Q: How does a small protein grip a surface that is greasy down the middle and acidic around the edges? The target is a DUF4262 domain-containing protein from an unclassified member of the Caudoviricetes, the tailed phages, and the binder is a 64-residue minibinder.
Target sequence: MEDAIRLMLDLELMTKIEMYGYTMVGVFDPEGNDPGFVYTIGLTERGWPEVIMIGNIHPMIAEQFLADMIAKWGKAEKVIMGDNLDVIQFQDRSVHPIRVIDVNQNKAAENYAIQAKRFYPEHNVKYVQALIPDRFGRFPDEPEYDQSKQAQPIIK
Starting binder sequence: MEAKEAIEEFQKRFPGFKFSEKFLKRLAEILENNDFKTPEDVLEFLDAIIKAATKQGVIFSPEQ

Predicted complex (target, then binder):
Amino acid sequence: MEDAIRLMLDLELMTKIEMYGYTMVGVFDPEGNDPGFVYTIGLTERGWPEVIMIGNIHPMIAEQFLADMIAKWGKAEKVIMGDNLDVIQFQDRSVHPIRVIDVNQNKAAENYAIQAKRFYPEHNVKYVQALIPDRFGRFPDEPEYDQSKQAQPIIK
Amino acid sequence: MEAKEAIEEFQKRFPGFKFSEKFLKRLAEILENNDFKTPEDVLEFLDAIIKAATKQGVIFSPEQ
Repeated sequence: MEDAIRLMLDLELMTKIEMYGYTMVGVFDPEGNDPGFVYTIGLTERGWPEVIMIGNIHPMIAEQFLADMIAKWGKAEKVIMGDNLDVIQFQDRSVHPIRVIDVNQNKAAENYAIQAKRFYPEHNVKYVQALIPDRFGRFPDEPEYDQSKQAQPIIK
Repeated sequence: MEAKEAIEEFQKRFPGFKFSEKFLKRLAEILENNDFKTPEDVLEFLDAIIKAATKQGVIFSPEQ
């Protein structure tokens, strides 16, 4: 029953948001045709945009990357658009940025962060997209980025 | 069971945590807008949510 599933989701979302300040929803395509994605719900209550990360990244890794970035936003007391330095740390101790960009708001709401819009029907929810670099340090918003190797569709 | 009693039971499951008035109001509205058959059904439902919510992590939604 869709109503019971939606109710359970709403209660889980509101409790996690209350206890932890925000939470994350992960979506994957079981047929593998589209890249999976993860997005936040709850940052709206701070006056911040929700963050969407798209790509075939393990959801626990995507969660860690976003959580580390949002913790830095918390210490800075502001959203940091553009390159968020030293968020990604690999086992070899190299560090890499996450790039935060503006996106098409309607497309973000209708095609990606559907549960965030549904959870906040009376808010003007805003969205941003978090991008990770490829092995050459390039981001998807750069002309040489190869989407066929590491899909990160930009919400445009 | 009335929403007020269910909310008091929910709060007992998180001793030492102070839930906001906004949260408690929204919880009450959800409980009042749903047709639970017995008080035990409400408590079982709340227990399931408490267990899920105390586990930090990504929520996977099969429908988007």

A: It has to cover the grease without stranding charge. The target's Leu7, Met8, Leu11, Met14 and Met19 offer flexible, oily side chains, while its Asp3, Glu12, Glu18 and Glu45 bring negative charge and its Thr15 can hydrogen-bond. The starting binder lays two helices and some loop residues over this patch. Each effect discussed here rests on how a structure prediction model scores the interface; the structures are computed too, and nothing has been measured.

Q: The starting design is the first incumbent. Its Phe45, on the third helix, packs against the target's Leu7, Met8 and Leu11. Any predicted binding penalty from F45V?

A: None; it's a predicted bonus, and the mutant becomes the incumbent. Val45 keeps only the Leu11 contact, while the binder's Phe36 picks up Leu7. Perhaps a smaller greasy side chain suits this spot better than a bulky ring.

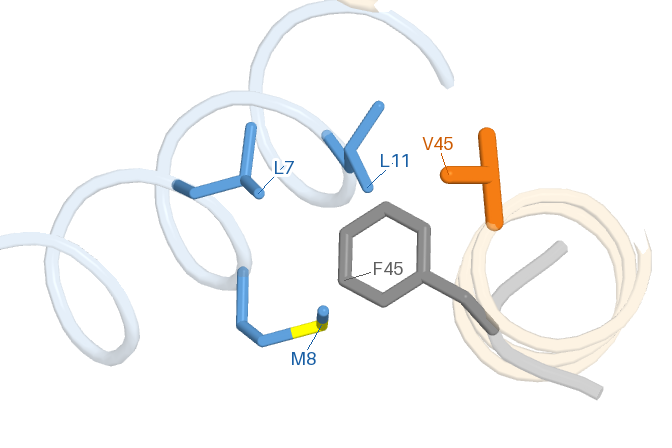
Close-up of F45V, with the old side chain in gray, the new one in orange and the target's Leu7, Met8 and Leu11 in blue. Dashes in these pictures mark polar contacts in a single prediction; the description keeps to bonds found in a majority of the models.

Q: On the second helix, K22N and L27M come together. True or false: the pair is predicted to make a weaker binder of the target.

A: False; predicted binding barely shifts, and the incumbent stays. Lys22 had a salt bridge with the target's Glu45, and Asn22 makes no steady contact. Met27, like Leu27, only grazes Leu11 and Met14, adding a light touch on Thr15. Both are greasy and similar in size, which may be why the swap is tolerated, though the two mutations aren't separated.

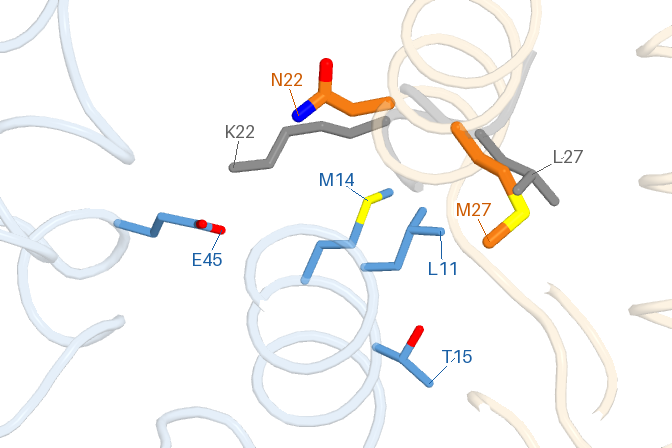
Close-up of K22N and L27M, with the target's Leu11, Met14, Thr15 and Glu45.

Q: Evaluate F17I, in the loop before the second helix: is it a better binder, a worse one, or equivalent?

A: Equivalent, by prediction, so the incumbent stays. Phe17 sits against the target's Glu18 and Met19, and Ile17 holds neither steadily. The ring's contacts seem to contribute little that the rest of the interface can't cover.

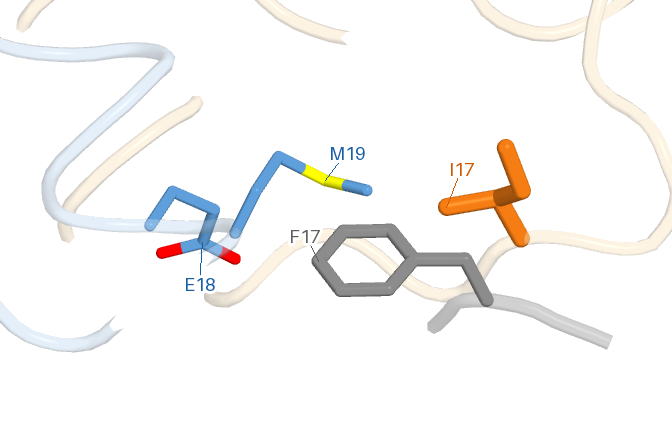
Close-up of F17I, with the target's Glu18 and Met19.

Q: Does F14I, in the same loop, make this a better binder?

A: No, it's predicted to be no different, and the incumbent stays. Phe14 has no steady contact in the incumbent, whereas Ile14 reaches the target's Met19. Elsewhere, though, Lys22 loses its salt bridge to Glu45, Arg26 its hydrogen bond to the backbone of Phe119, and Ile30 its packing on Leu7. The gain and losses may roughly cancel.

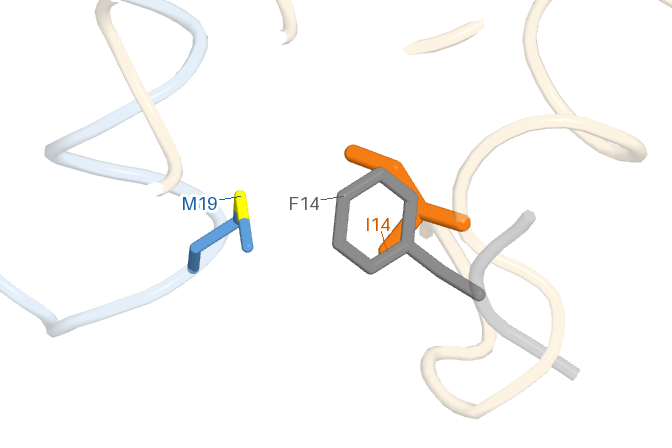
Close-up of F14I, with the target's Met19.

Q: Phe23, on the second helix, lies over the target's Met14, Thr15 and Glu18, and Pro62, in the C-terminal tail, touches Ile5. Would F23V with P62E hurt how this binder sticks to the target?

A: Yes, it's predicted to hurt badly, and the incumbent stays. The model finds no placement it trusts, so the mutant's contacts can't be read. Valine is much smaller than phenylalanine and has no ring, which may leave the patch poorly filled, but P62E could share the blame.

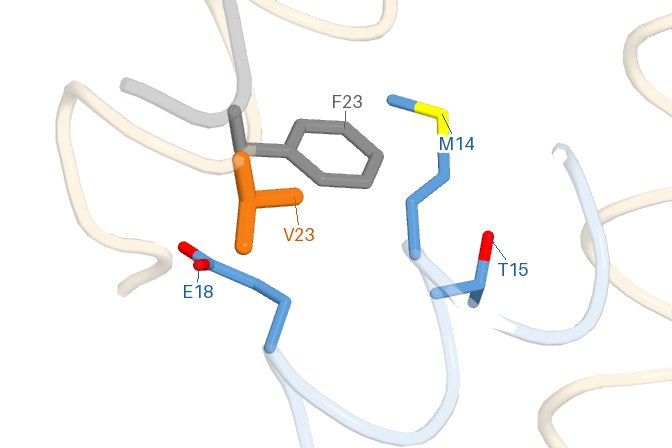
Close-up of F23V, with the mutant laid onto the earlier design's pose beside the target's Met14, Thr15 and Glu18.

Q: A52V, on the third helix, is paired with I59Q, in the tail. Any predicted binding penalty?

A: Yes, a penalty, and the incumbent stays. Val52 keeps Ala52's contact with the target's Glu12 but loses Thr15. Gln59 keeps its backbone hydrogen bonds with Met24 and Gly26 and adds one to Lys16. The contacts don't explain the drop, nor which mutation causes it.

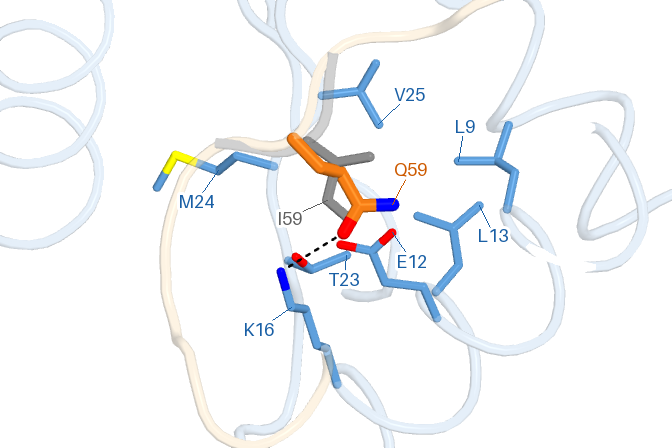
Close-up of I59Q, with the target's Leu9, Glu12, Leu13, Lys16, Thr23, Met24 and Val25.

Q: Back to position 23 with F23Y. True or false: it is predicted to make a weaker binder of the target.

A: False; its predicted binding barely shifts, and the incumbent stays. Tyr23 keeps all of Phe23's packing on Met14, Thr15 and Glu18 and adds a hydrogen bond to Thr15. The large ring is preserved, which may be what matters; the extra bond brings no visible gain.

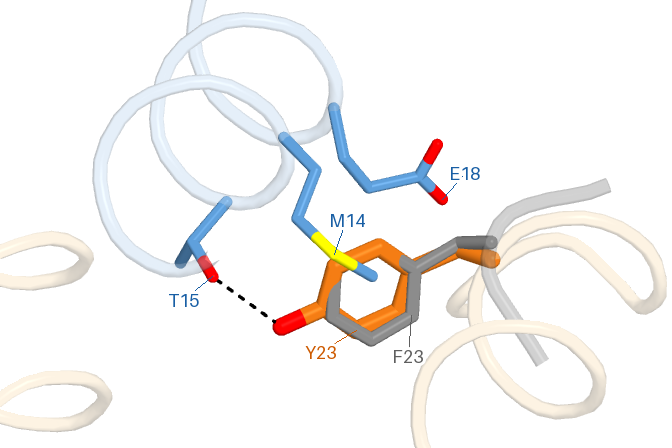
Close-up of F23Y, with the target's Met14, Thr15 and Glu18.

Q: Evaluate L27A: better binder, worse binder, or equivalent?

A: Worse binder, by prediction, and the incumbent stays. Leu27 brushes the target's Leu11 and Met14, and Ala27 only just meets Met14. Alanine is likely too small to cover the grease here.

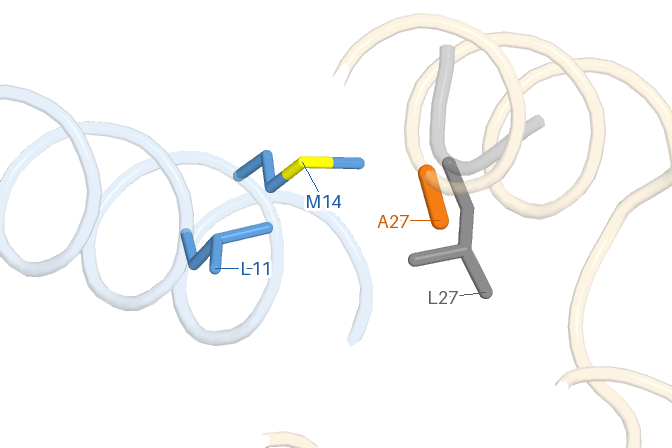
Close-up of L27A, with the target's Leu11 and Met14.

Q: Phe19, in the loop, packs against the target's Glu18. Does F19N make this a better binder?

A: No, it's predicted to be no different, and the incumbent stays. Asn19 has only a faint contact with Glu18, and Phe23 gives up Thr15. A ring beside an acid may earn little, so a small polar side chain can stand in.

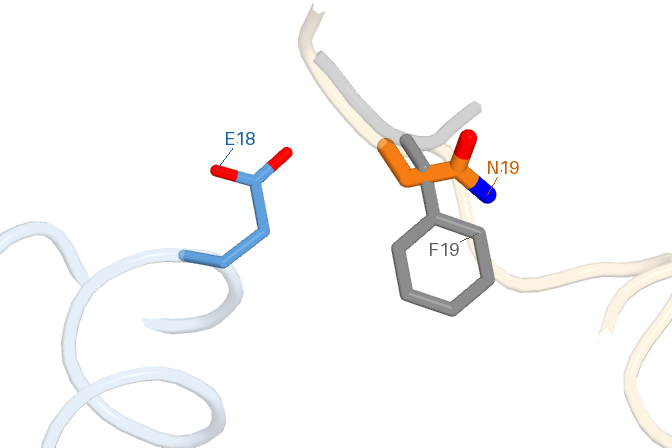
Close-up of F19N, with the target's Glu18.

Q: Would F23E hurt how this binder sticks to the target?

A: Yes, it's predicted to hurt badly, and the incumbent stays. No trustworthy placement emerges. Glu23 would swap a greasy ring for a negative charge close to the target's own Glu18, so repulsion is a likely factor.

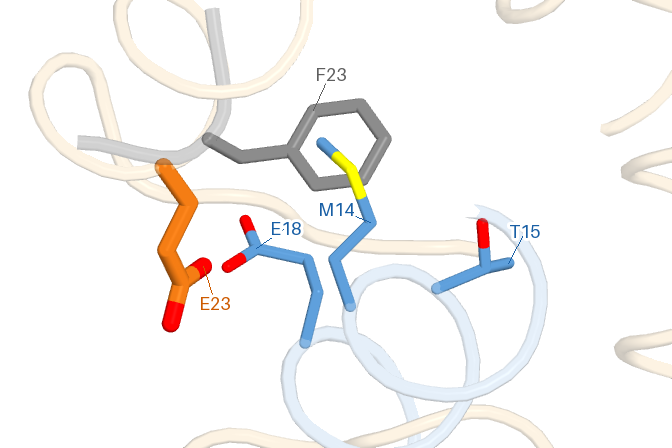
Close-up of F23E, with the mutant laid onto the earlier design's pose beside the target's Met14, Thr15 and Glu18.

Q: Histidine is aromatic too. Any predicted binding penalty from F23H?

A: Yes, a large one, and the incumbent stays. Again the model can't settle on a placement. Histidine's ring is smaller and more polar than phenylalanine's, so it is probably a poor match for Met14; being aromatic doesn't seem to be enough.

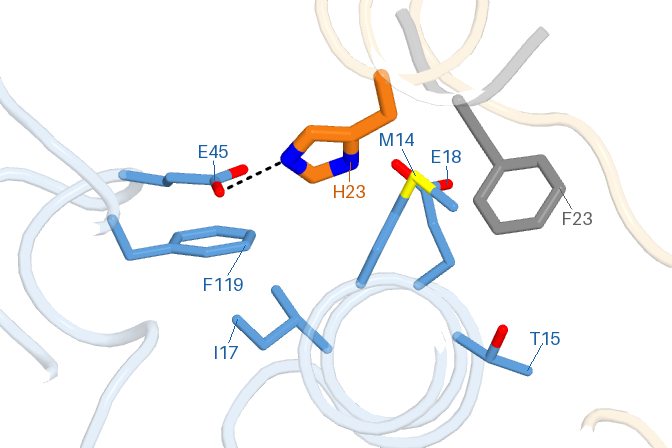
Close-up of F23H, with the target's Met14, Thr15, Ile17, Glu18, Glu45 and Phe119.

Q: True or false: L27E is predicted to make a weaker binder of the target.

A: True, it becomes far weaker in the prediction, and the incumbent stays. The light contacts of Leu27 with Leu11 and Met14 give way to a pose too uncertain to read. A charge facing oily side chains is a plausible reason.

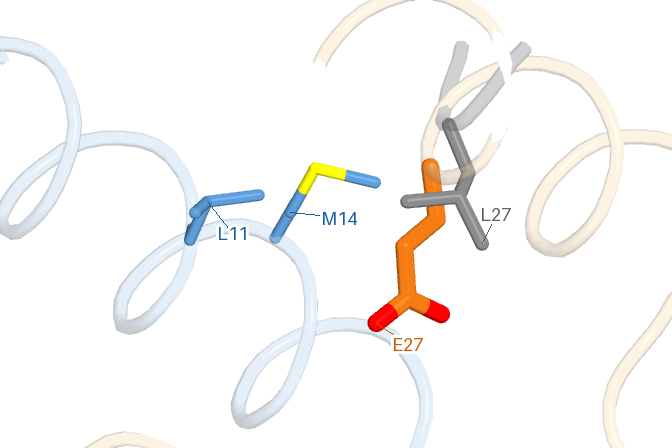
Close-up of L27E, with the target's Leu11 and Met14.

Q: In the tail, Phe60 packs on the target's Gly26 and Pro59. Evaluate F60P: better binder, worse binder, or equivalent?

A: Better binder, by prediction, so this mutant, which also carries F45V, is the new incumbent. Pro60 makes no steady contact, and Ile59 loses its packing on Lys16. Contacts therefore don't explain the gain; proline's stiffening of the loop is one possibility.

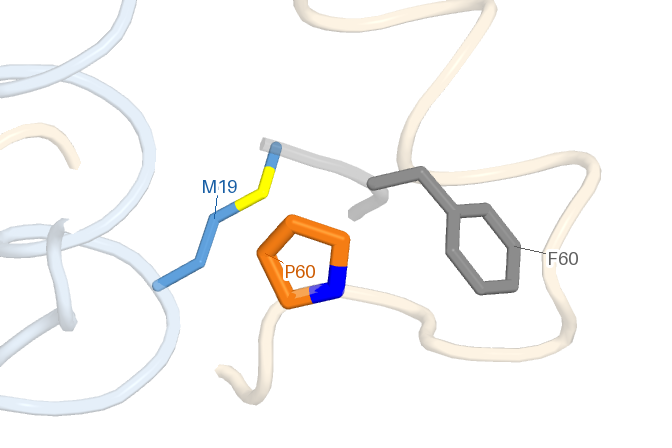
Close-up of F60P, with the old binder laid onto the new pose beside the target's Met19.

Q: Against that incumbent, S20A comes with R26F. Ser20 hydrogen-bonds to the target's Glu18 through both backbone and side chain; Arg26 packs on Met14 and Phe119 and hydrogen-bonds to Phe119's backbone. Does the pair make a better binder?

A: No, a far worse one, by prediction, and the incumbent stays. There is no reliable pose to compare. Both mutations remove polar groups that had hydrogen-bonding partners, which may contribute, but this mutant can't say which matters.

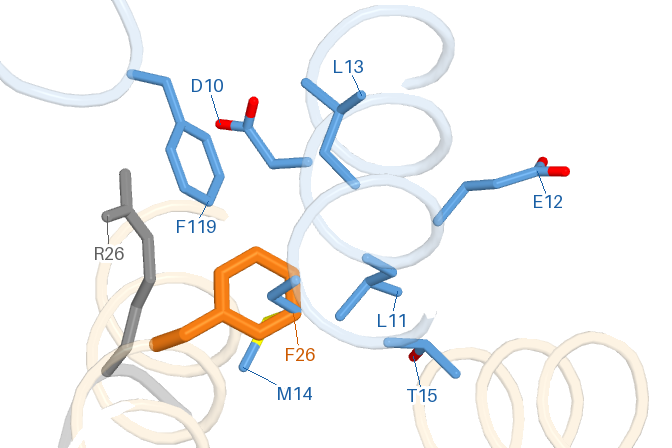
Close-up of R26F, with the mutant laid onto the earlier design's pose beside the target's Asp10, Leu11, Glu12, Leu13, Met14, Thr15 and Phe119.

Q: Would R26N, alone, hurt how this binder sticks to the target?

A: No, the prediction shows no real effect, and the incumbent stays. Asn26 just grazes Met14 and loses Phe119 altogether. Phe14 gains Met19, while Val45 loses Leu11. So arginine's own contacts look dispensable, perhaps because a polar residue is still in place.

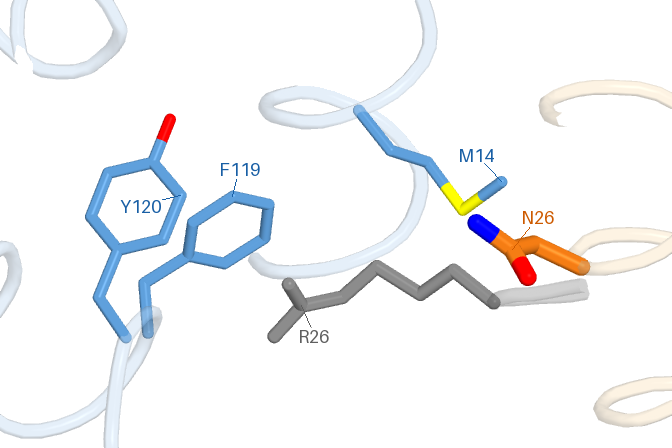
Close-up of R26N, with the target's Met14, Phe119 and Tyr120.

Q: Ile49, on the third helix, packs on the target's Leu11, Glu12 and Thr15. Any predicted binding penalty from I49E together with F19Y?

A: Yes, a large penalty, and the incumbent stays. The pose shifts, and Glu49 ends up near Glu12, where like charges should repel. Tyr19 touches Glu18 as faintly as Phe19 did, so the charge is the likelier culprit, though the mutations aren't separated.

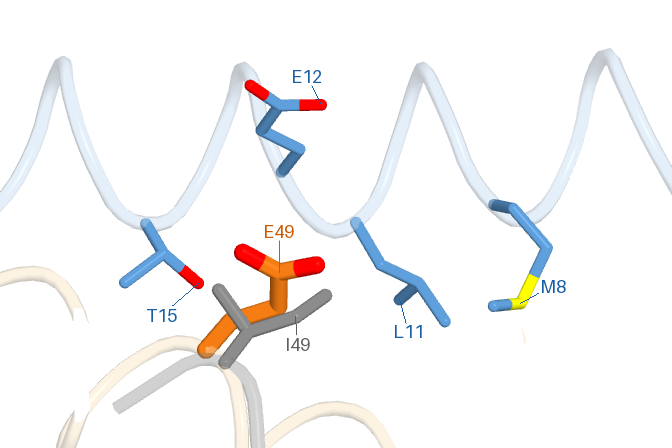
Close-up of I49E, with the target's Met8, Leu11, Glu12 and Thr15.

Q: True or false: R26I is predicted to make a weaker binder of the target.

A: True, it becomes weaker in the prediction, and the incumbent stays. Ile26 still packs on Met14 but loses Phe119, and Val45 lets go of Leu11. R26N has much the same losses without the penalty, so lost contacts alone don't explain this; a greasy side chain may simply suit the spot less than a polar one.

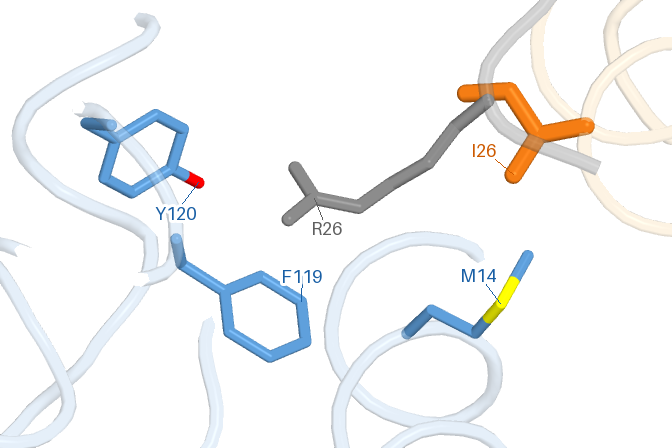
Close-up of R26I, with the target's Met14, Phe119 and Tyr120.

Q: Evaluate R26F without S20A: better binder, worse binder, or equivalent?

A: Worse binder, and by a wide margin in the prediction, so the incumbent stays. Phe26 packs on Asp10, Leu11 and Met14, but the binder shifts and Phe119 is lost. R26F is thus enough to do serious harm by itself, perhaps because the ring is both bulky and unable to replace arginine's polarity.

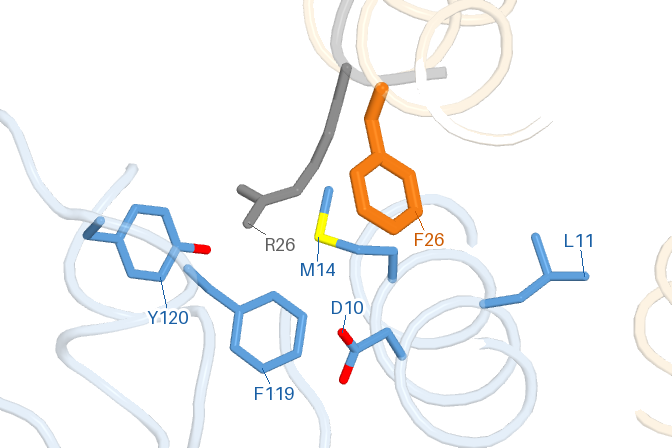
Close-up of R26F, with the target's Asp10, Leu11, Met14, Phe119 and Tyr120.

Q: K22F is paired with I49Q. Lys22 now only grazes Glu45, and Ile49 is placed as before. Does the pair make a better binder?

A: Yes, it's predicted to, and the mutant becomes the incumbent. The pose shifts: Phe22 packs on Glu45 and His123, Gln49 packs on and hydrogen-bonds to Thr15, and Leu46 gains Met14. Gln49 is polar but uncharged, so it may sit near Glu12 without repulsion. The credit can't be divided between the two mutations.

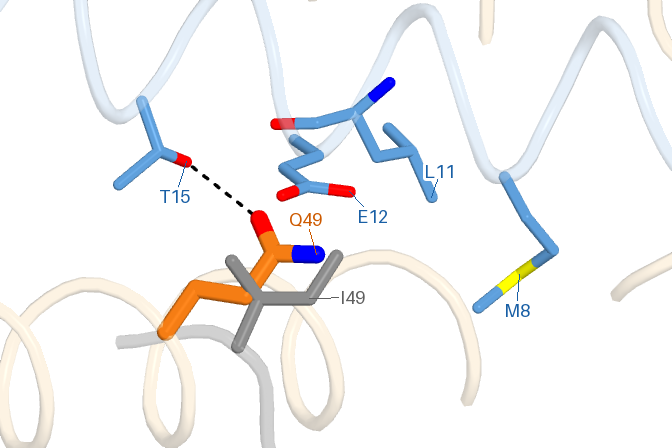
Close-up of I49Q, with the target's Met8, Leu11, Glu12 and Thr15.

Q: Which design finishes as the overall best?

A: That last mutant, carrying F45V, F60P, K22F and I49Q. It is predicted to bind far better than the starting design, with a confident interface.
Final binder sequence: MEAKEAIEEFQKRFPGFKFSEFFLKRLAEILENNDFKTPEDVLEVLDAQIKAATKQGVIPSPEQ

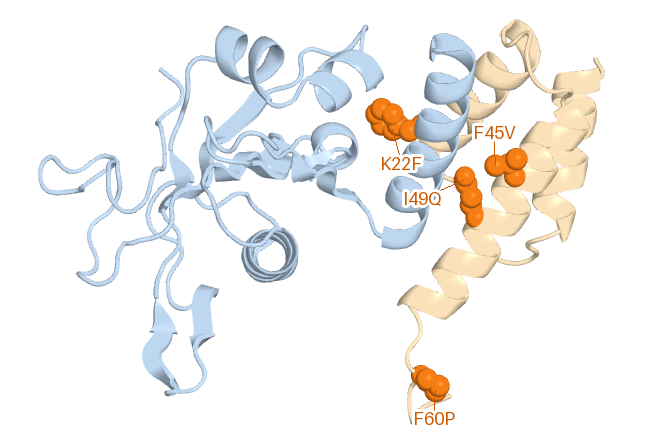
The whole final complex, with the target in pale blue, the binder in pale orange and the side chains that differ from the start as orange spheres.

Q: So what does this target want from a binder?

A: The predictions favor a large, mostly greasy ring at position 23, over Met14 and Glu18: phenylalanine and tyrosine are equivalent, while histidine and glutamate fail badly, as does valine in its paired test. Position 27 wants a mid-sized greasy side chain; alanine is too little and glutamate far worse. Position 45 favors compact valine over phenylalanine, against Met8 and Leu11.

Polarity has its place. Position 26, by Met14 and Phe119, accepts arginine or asparagine but not isoleucine or, worse, phenylalanine. At position 49, glutamine by Thr15 appears in a winning pair and glutamate by Glu12 in a losing one, so a neutral polar side chain looks sensible, with some doubt. Phenylalanine at 22, by Glu45 and His123, shares that winning pair and that doubt.

Positions 14, 17 and 19 tolerate the single changes tried, so they are poor places to look for large gains. Proline at 60 helps for reasons the contacts don't show, and the tail makes no listed contact in the final pose. Above all, avoid adding negative charge facing the greasy strip or its acidic rim.